Fitting a helical minibinder to Pseudomonas DnaJ

A patch of helical surface on the molecular chaperone DnaJ from Pseudomonas poses a mixed chemical problem. Isoleucine, methionine and aromatic side chains lie among small alanines, polar amides and acidic groups. A binder has to cover the nonpolar surface without crowding it or leaving buried polar groups short of partners.

Target sequence: MSDEEFIKRIEFLEKAILKHPDNIELIIKHADLIALKMKCDIELQKENTEKSIKLAEIEAQRQSTEHTNNTNFNINANNNSAATQQNYNNNWFGMQMHSLTQNAGMANHFISNCQNIMPYITNYTPVAFDHNQNAKPLLGIDKKD

Starting binder, with 76 residues and two helices facing the site: SEKPKRLKKILEELEENHKQVKKKEKKYKKKARRKSDDDDDDREDRIEKAFKRIEKALEYRIKQAEEILEKEEKKE

Co-folded model of the target and the binder:
């Protein structure tokens, strides 16, 4: 399930919950949708991590081959290899932080939208899932610069 | 150089989320029992299953964040 599809479905469901706070079925559907998205994100992150490892291995082999074929640029080859490794490490960390932040944000939105008239419910002001800022709430990790 | 600090912040957030999801589960299970129809057990069970899946995902994410934090603290 794509992030865009998830956002559309969760927005519709959360609006329905606000209109029908007595409807437990909507709360169950909300929890199911959140859990499904979290599971998908975890599985996607495992796949992306494996891909990043393979890409790092391919790039290391490419640089080793380039070094062998070009003996006059040993200093440049060493610098490129170090920079490439640093880029992979930063990208890997960024992917972990992004995925963790998305799931924490989804959990926060789920908790905030678990509204109930029961006496022990704290007052709740709906915090809309903010899609007007180009999905920034889902990307809690900004690009480094 | 701020990586462990960012991880600690998100780890704290995930742990709080886990606690709050458990609280909301109890609330909605109680609400399901109070409807007092013939489907009480089925509805309560469906709430438990749905919330437990979120709780398990958060538990996995907490463990994942802890492992990454340990790795980053060794670099420093």
């Amino acid at each position: 399930m794509s992030d865009e599809e998830f956002i559309k479905r969760i927005e519709f469901l959360e609006k329905a919950i606000l209109k029908h706070p007595d409807n437990i079925e909507l709360i169950i559907k909300h929890a199911d949708l959140i859990a499904l998205k979290m599971k998908c994100d975890i599985e996607l992150q495992k796949e992306n991590t494996e891909k990043s490892i393979k890409l790092a291995e391919i790039e290391a082999q490419r640089q080793s081959t380039e070094h062998t074929n070009n003996t006059n640029f040993n200093i440049n080859a060493n610098n490129n290899s170090a920079a490439t490794q640093q880029n992979y490490n930063n990208n890997w960390f960024g992917m972990q932080m992004h995925s963790l932040t998305q799931n924490a944000g989804m959990a926060n939105h789920f908790i905030s939208n678990c509204q109930n008239i029961m006496p022990y419910i704290t007052n709740y002001t709906p915090v809309a899932f903010d899609h007007n800022q180009n999905a920034k709430p889902l990307l809690g990790i900004d690009k480094k610069d | 150089s701020e990586k462990p600090k960012r991880l600690k912040k998100i780890l704290e957030e995930l742990e709080e989320n886990h606690k709050q999801v458990k609280k909301k589960e109890k609330k909605y299970k109680k609400k399901a029992r109070r409807k007092s129809d013939d489907d009480d057990d089925d509805r309560e069970d469906r709430i438990e299953k749905a919330f437990k899946r979120i709780e398990k995902a958060l538990e996995y994410r907490i463990k994942q964040a802890e492992e990454i934090l340990e790795k980053e603290e060794k670099k420093e």

All structures and binding outcomes here are computational estimates, and none has been tested by experiment. Every change is made in the binder, and each design is compared with the parent sequence, meaning the best one so far.

1. Histidine in place of Lys31 and phenylalanine in place of Leu58 are predicted to be strongly deleterious. In the parent sequence, Lys31 rests on target Ile24 and Leu58 on target Ala107. The variant cannot be placed reliably, so its contacts are unknown. A rigid ring may fit poorly against Ala107, though either change could be responsible. Neither is kept.

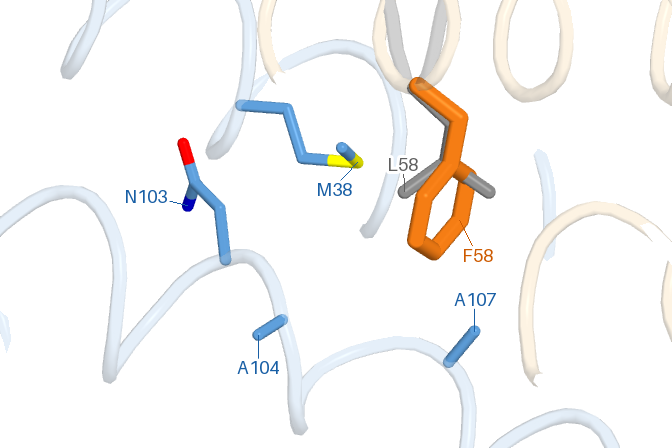
Phenylalanine in place of Leu58 near target Met38, Asn103, Ala104 and Ala107, with the old side chain gray, the new one orange and target residues blue. Only one of the repeated predictions is pictured each time, with dashes for its possible hydrogen bonds; the discussion ignores those that don't recur across predictions.

2. With asparagine in place of Lys27 and isoleucine in place of Lys30, the changes are expected to hurt, and both are dropped. Lys27 donates a hydrogen bond to the backbone of target Cys114, which the shorter asparagine may be unable to reach. Position 30 has no lasting contact before or after. The binder also sits differently, which complicates any local explanation.

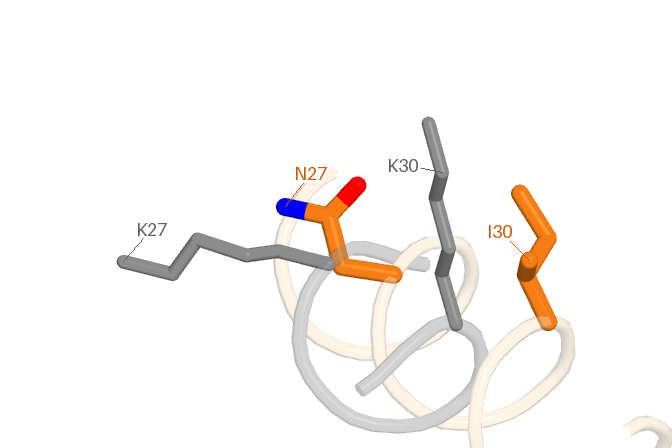
Asparagine in place of Lys27 and isoleucine in place of Lys30, with the old binder laid onto the new pose and no target residue close enough to draw.

3. Alanine in place of Lys3, leucine in place of Asn17 and tryptophan in place of Glu72 are predicted to destabilize the complex greatly. Lys3 and Glu72 both touch target Phe93, and Lys3 hydrogen-bonds to target Asn90. Asn17 lies against target Ala107 and Ile111 while bonding to the backbone of Ala104. No dependable arrangement emerges, but alanine and leucine side chains could not supply those bonds. The parent sequence stays.

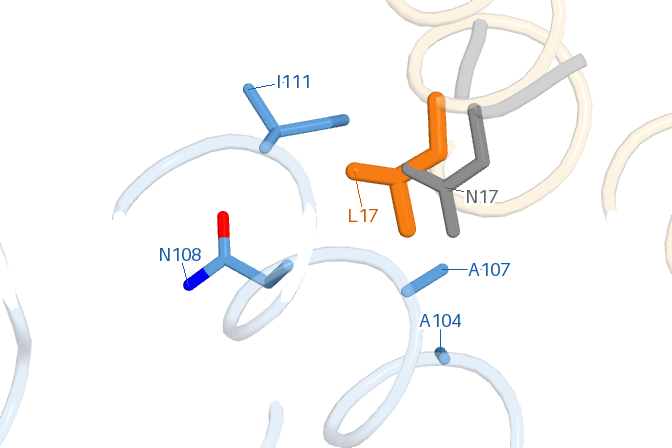
Leucine in place of Asn17, beside target Ala104, Ala107, Asn108 and Ile111.

4. This design has serine in place of Tyr28 and valine in place of Ala57, a pair expected to hurt badly and not retained. Tyr28 covers target Ile27 and Cys114 and hydrogen-bonds to the latter's backbone, while Ala57 meets target Met38. The new placement is uncertain. Serine keeps a hydroxyl but lacks the ring's reach and surface, a plausible cost.

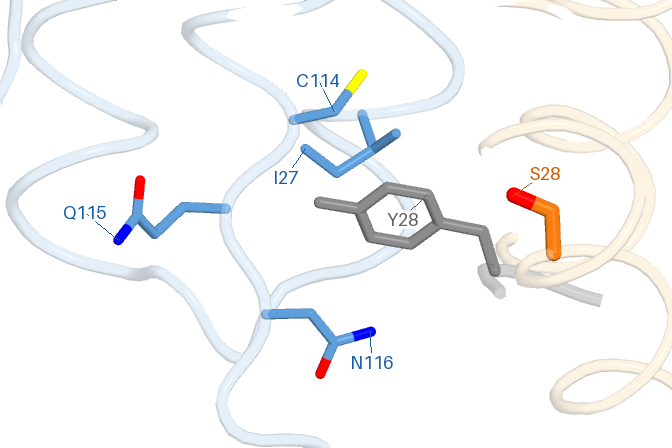
Serine in place of Tyr28, overlaid on the parent pose near target Ile27, Cys114 and Gln115.

5. Glutamine in place of Lys3, leucine in place of Arg43 and valine in place of Ile47 are predicted to stabilize the complex greatly. Gln3 still touches target Phe93 but loses the bond to Asn90. Leu43 stays on target Ile24 without arginine's salt bridge to Glu25, and Val47 keeps target Ile28 while releasing Ile24. Leucine may suit this nonpolar spot better, but the contacts, which show losses, do not explain so large a gain. All three changes enter the parent sequence.

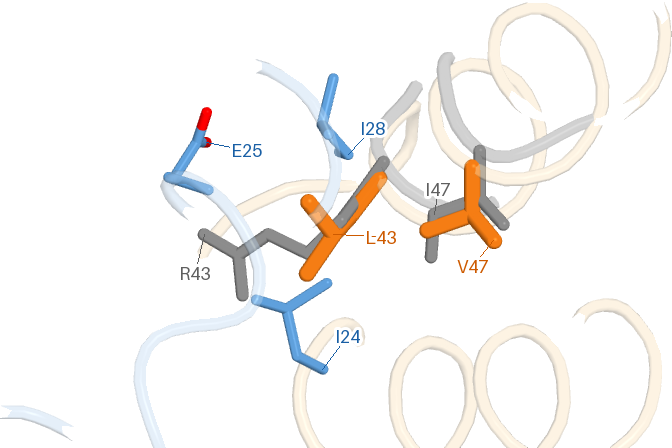
Leucine in place of Arg43 and valine in place of Ile47, with target Ile24, Glu25 and Ile28.

6. Lysine in place of Ile10, together with leucine in place of Lys24, is predicted to be beneficial. Lys10 preserves the packing against target Met97 and Leu100, and now also touches and hydrogen-bonds to Thr101: lysine offers a hydrocarbon stem as well as a polar tip. Leu24 keeps target Cys114 and adds nonpolar Ile111. Either gain may outweigh the loss of binder Tyr28's bond to target Cys114. Both changes are carried forward.

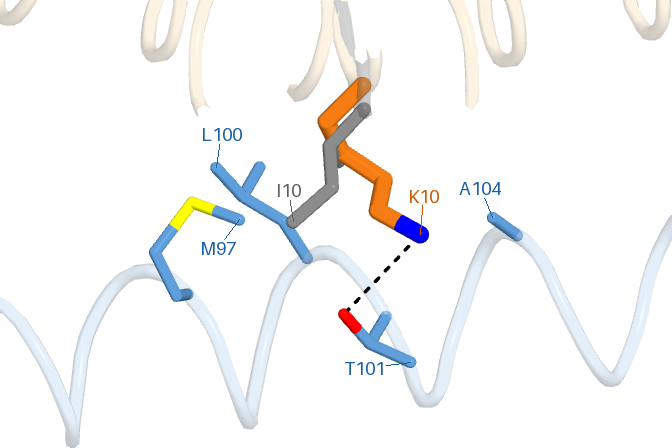
Lysine in place of Ile10, among target Met97, Leu100, Thr101 and Ala104.

7. Glutamate in place of Asn17, lysine in place of Asp39 and leucine in place of Ile68 are expected to hurt severely. The binder shifts, Glu17 loses asparagine's contacts around target Ala104, and Leu68 leaves target Trp92, Phe93 and Gln96. Loop position 39 has no steady partner in either form. A carboxylate cannot donate a hydrogen bond as an amide does, which may contribute. The changes are discarded.

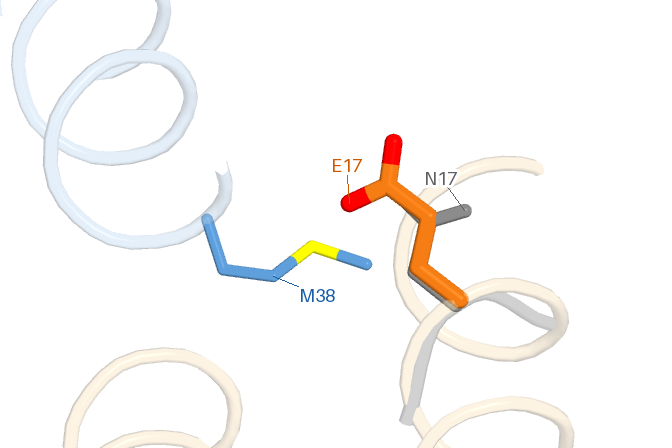
Glutamate in place of Asn17, with target Met38 drawn and the old binder laid onto the new pose.

8. The changes here are phenylalanine in place of Gln3, tryptophan in place of Leu24 and tyrosine in place of Val47, and they are predicted to be highly deleterious. In the parent sequence, Gln3 meets target Phe93, Leu24 meets target Ile111 and Cys114, and Val47 meets target Ile28. Aromatic rings may overfill these places, although there is no trustworthy model of the complex to confirm it. None is adopted.

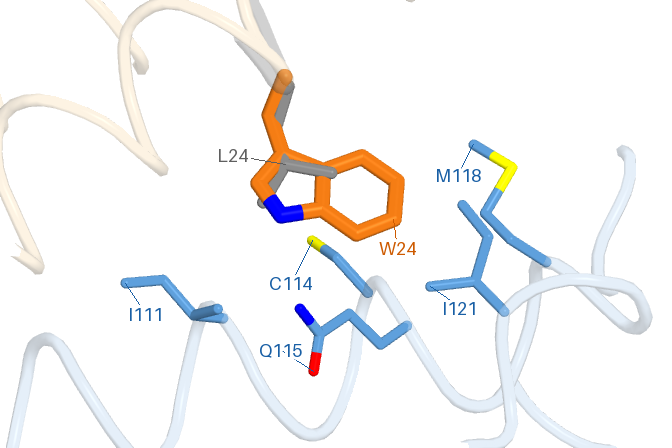
Tryptophan in place of Leu24, overlaid on the parent pose near target Ile111, Cys114 and Met118.

9. Phenylalanine in place of Leu7 and lysine in place of Tyr60 are predicted to destabilize the complex. Phe7 adds target Gln96 and Leu100 to leucine's contacts with Phe93 and Met97. Lys60 keeps target Ile42 and trades packing against Lys46 for a salt bridge to Glu43. Elsewhere, however, binder Lys10 loses its hydrogen bond, and binder Phe51 and Leu58 part from target Ala31 and Ala107. Local gains may come at the expense of the wider fit, and the parent sequence stands.

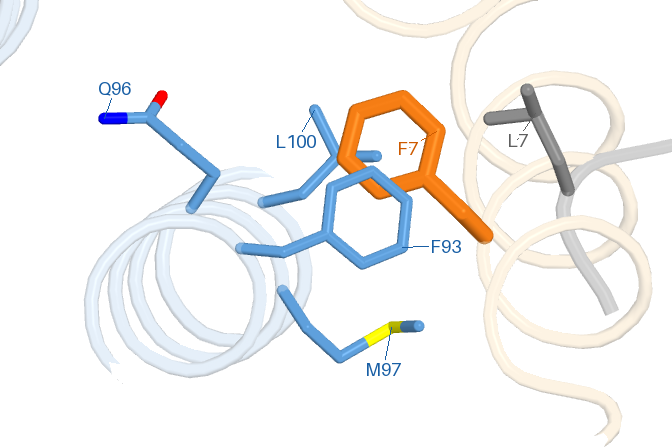
Phenylalanine in place of Leu7, with target Phe93, Gln96, Met97 and Leu100.

10. Putting leucine in place of Lys31 and glutamine in place of Ala57 is expected to hurt. Lys31 only grazes target Ile24, whereas Leu31 reaches target Met118, Ile121 and Thr122. Gln57 keeps target Met38 and adds Lys39 and Ile42. Binder Phe51 again leaves target Ala31, but the contacts mostly grow and offer no clear explanation. Neither change is kept.

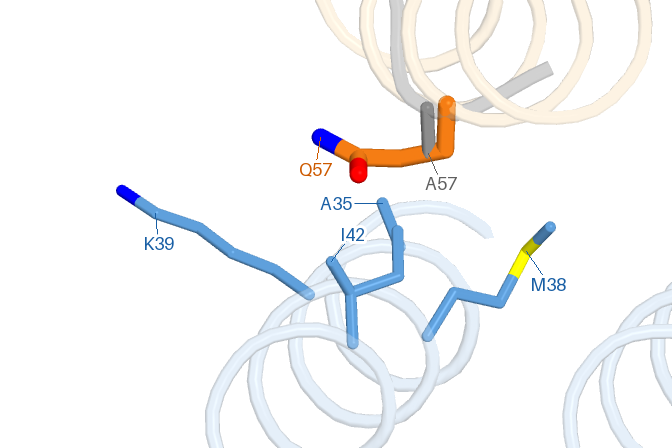
Glutamine in place of Ala57, beside target Ala35, Met38, Lys39 and Ile42.

11. Lysine in place of Tyr60 and leucine in place of Arg61 are predicted to be deleterious and are set aside. Lys60 gives up tyrosine's packing against target Ile42 and Lys46. Leu61 still touches target Ile42, Leu100 and Asn103, but cannot make arginine's hydrogen bonds to Gln45 and Ser99. Binder Gln64 also loses its bond to target Gln45. Nonpolar contact alone may be insufficient here, though the missing tyrosine could matter too.

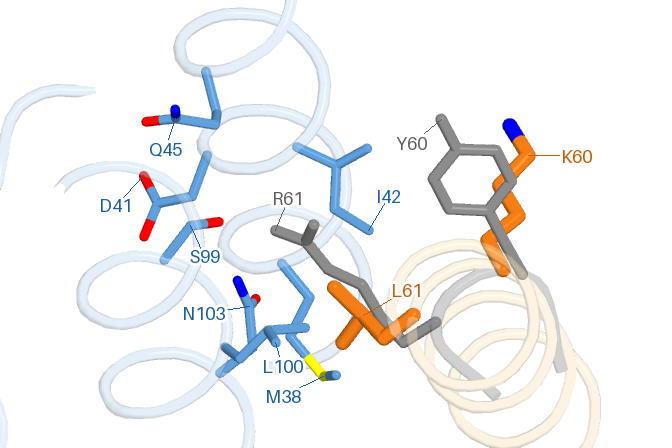
Leucine in place of Arg61 and lysine in place of Tyr60, near target Ile42, Gln45, Ser99, Leu100 and Asn103.

12. For leucine in place of Arg53, valine in place of Ala65 and tyrosine in place of Glu72, the prediction is a greatly destabilized complex. Leucine cannot reproduce Arg53's salt bridge to target Asp32. The other changes add bulk where Ala65 meets target Leu100 and Glu72 meets target Phe93. With the binding geometry unresolved, lost charge pairing and crowding both remain possible. The parent sequence is retained.

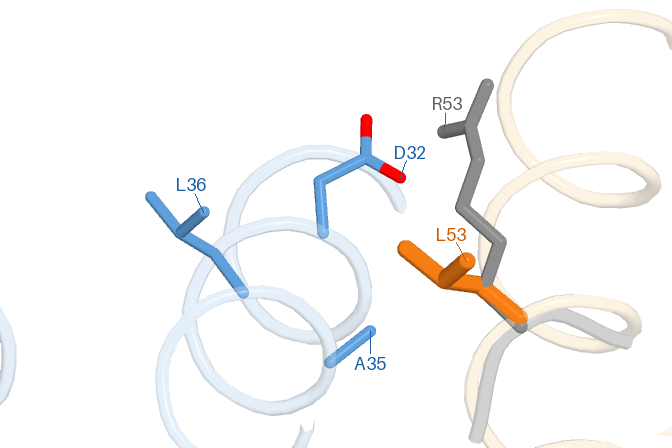
Leucine in place of Arg53, overlaid on the parent pose beside target Asp32, Ala35 and Leu36.

13. Methionine in place of Val21 and valine in place of Ile54 are predicted to be about neutral. Met21 keeps target Ile111 and gains Phe110, while Val54 releases target Phe110 but holds Ala31, Ile34 and Ala35. The longer side chain on one helix may compensate for the shorter one on the other. With no clear advantage, the pair is not carried forward.

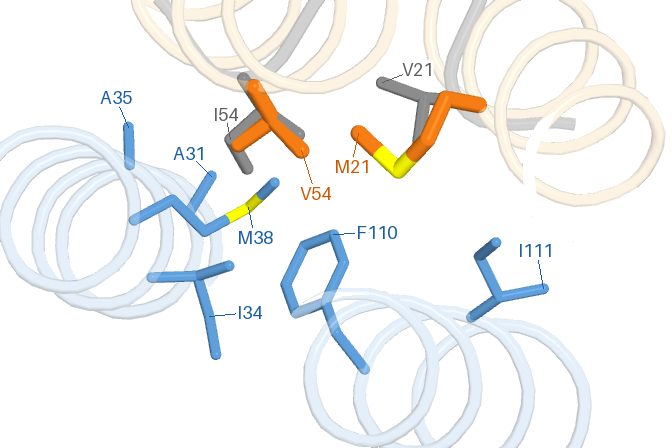
Valine in place of Ile54 and methionine in place of Val21, with target Ala31, Ile34, Ala35, Phe110 and Ile111.

14. Combining serine in place of Tyr28 with leucine in place of Arg61 is expected to hurt greatly. Tyr28 lies across target Ile27, Cys114 and Met118, and Arg61 bonds to target Gln45 and Ser99. Removing both the ring and the hydrogen-bond donor may loosen separate parts of the interface, though the variant has no reliable placement to inspect. Both changes are dropped.

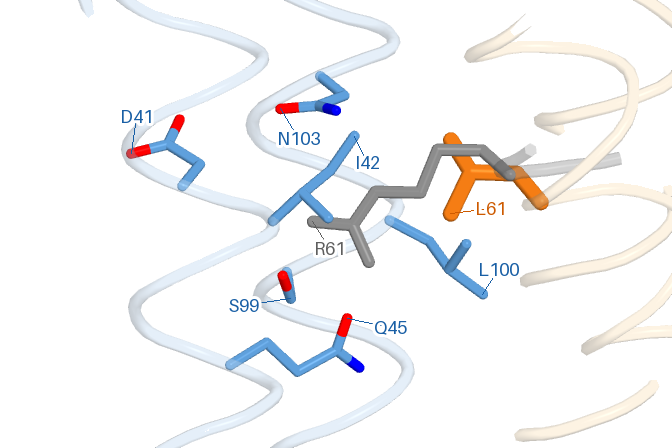
Leucine in place of Arg61, overlaid on the parent pose among target Ile42, Gln45, Ser99 and Asn103.

15. Tyrosine in place of Ala50, arginine in place of Ile54 and methionine in place of Leu58 are predicted to be strongly deleterious. Ala50 sits against target Ile28, Ile54 against target Ala31, Ile34, Ala35 and Phe110, and Leu58 against target Met38 and Ala107. The new contacts cannot be assigned, but added bulk and a charge probably suit this nonpolar stretch poorly. The parent sequence is unchanged.

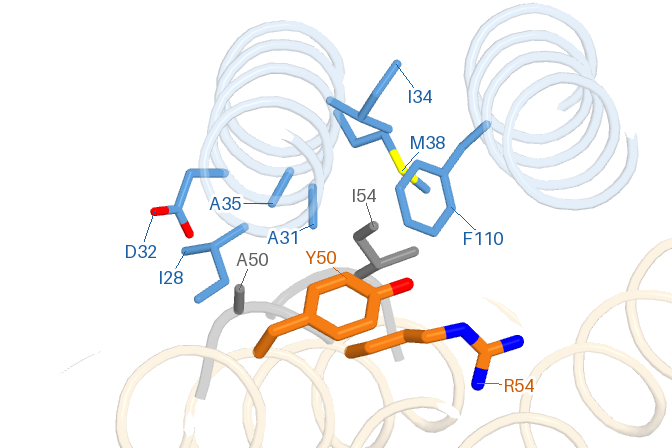
Arginine in place of Ile54 and tyrosine in place of Ala50, overlaid on the parent pose near target Ile28, Ala31, Ile34 and Phe110.

16. This design carries arginine in place of Lys9, tyrosine in place of Leu24 and alanine in place of Arg46, which are expected to hurt badly. Lys9 has no persistent target contact, Leu24 covers target Ile111 and Cys114, and Arg46 pairs with target Glu25. No convincing complex is modelled, leaving the larger ring and the missing salt bridge as candidate causes. None of the changes is kept.

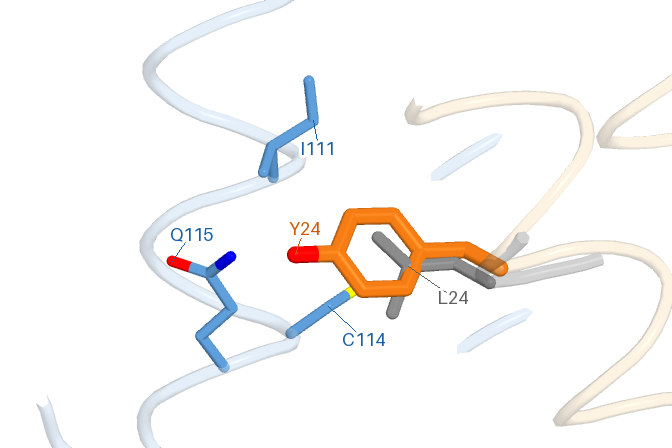
Tyrosine in place of Leu24, overlaid on the parent pose beside target Ile111, Cys114 and Gln115.

17. Isoleucine in place of Ala50, proline in place of Arg53 and tryptophan in place of Glu72 are predicted to destabilize the complex severely and are rejected. Position 50 moves from target Ile28 to Ala31 and Asp32, while binder Phe51 loses target Ile27 and Ala31. Trp72 touches target Phe93, as glutamate does. Pro53 forfeits the salt bridge to target Asp32 and, lacking a backbone amide hydrogen, may also distort its helix.

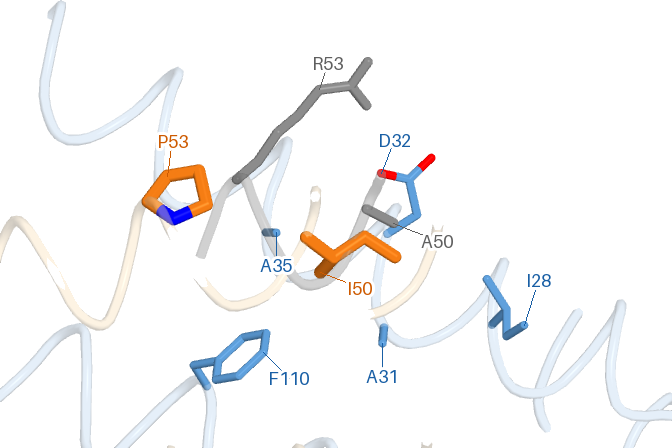
Isoleucine in place of Ala50 and proline in place of Arg53, with target Ile28, Ala31 and Asp32.

18. Isoleucine in place of Val21 and leucine in place of Phe51 are predicted to be highly deleterious, so the parent sequence stays. Val21 touches target Ile111, and Phe51 spans target Ile27, Ala31 and Phe110. The variant's position on the target is uncertain. Since both changes preserve nonpolar character, shape seems to matter, perhaps through the loss of phenylalanine's flat ring.

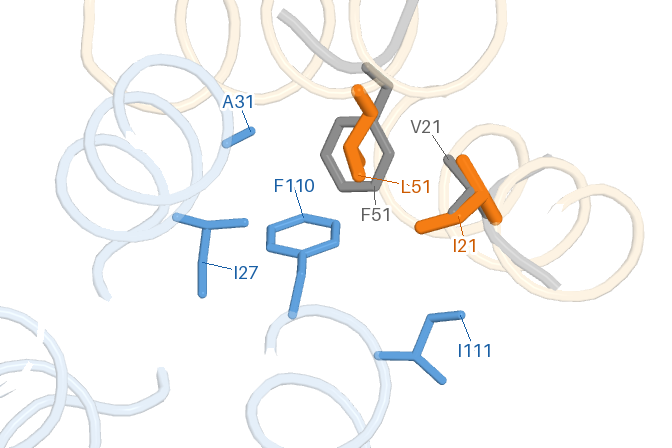
Leucine in place of Phe51 and isoleucine in place of Val21, overlaid on the parent pose near target Ile27, Ala31, Phe110 and Ile111.

19. Glutamine in place of Leu24 and arginine in place of Ala50 are expected to hurt greatly and are not adopted. Leu24 rests on target Ile111 and Cys114, and Ala50 on target Ile28. Polar groups could be costly to bury against these surfaces, and arginine needs much more room than alanine, but no firm binding arrangement is available to test either idea.

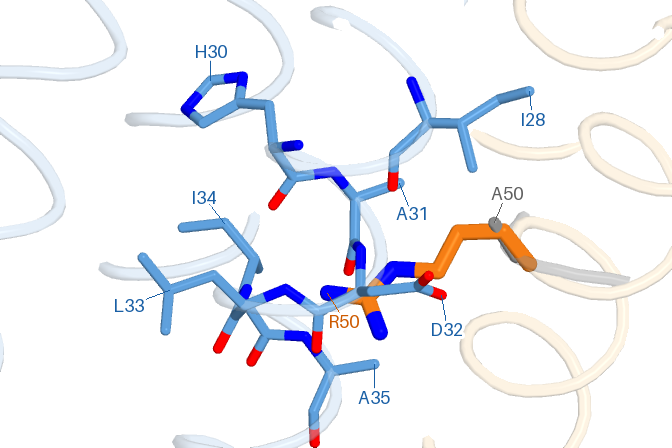
Arginine in place of Ala50, overlaid on the parent pose near target Ile28, Ala31 and Asp32.

The best sequence overall is design 6, which is predicted to bind far better than the start. It has glutamine in place of Lys3, lysine in place of Ile10, leucine in place of Lys24, leucine in place of Arg43 and valine in place of Ile47.

Final sequence: SEQPKRLKKKLEELEENHKQVKKLEKKYKKKARRKSDDDDDDLEDRVEKAFKRIEKALEYRIKQAEEILEKEEKKE

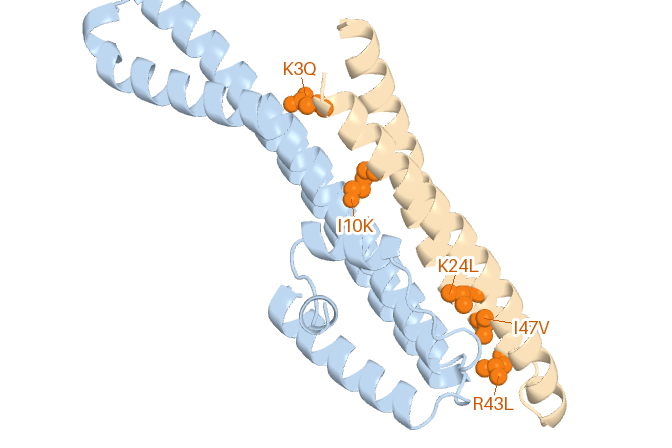
The whole final complex, with the target pale blue, the binder pale orange and side chains that differ from the start shown as orange spheres.

Because every design combines changes, preferences at individual positions are inferences. The predictions favor a closely fitted nonpolar core, with binder Phe51, Ile54 and Leu58 covering the target surface around Ala31, Met38, Ala107 and Phe110. Beside it they favor moderate aliphatic side chains: Leu43 and Val47 against target Ile24 and Ile28, and Val21 and Leu24 against target Ile111. Methionine at 21 is tolerated together with valine at 54. The ring of binder Tyr28 covers target Ile27, Cys114 and Met118, while binder Leu7 and Ile68 meet target Phe93 at the other end.

Around this core, the favored binder matches polar groups to partners. Lys10 both packs and bonds to target Thr101, Asn17 donates to the backbone of target Ala104, and Arg61 reaches target Gln45 and Ser99. Binder Arg46 and Arg53 pair with target Glu25 and Asp32.

The predictions disfavor combinations that remove those polar partners, strip the rings from binder positions 28, 51 or 60, enlarge Ala50, put aromatics at 24 or 47, or introduce a charge at 54 or proline at 53. They favor preserving the fit along both helices over adding contacts at any one spot.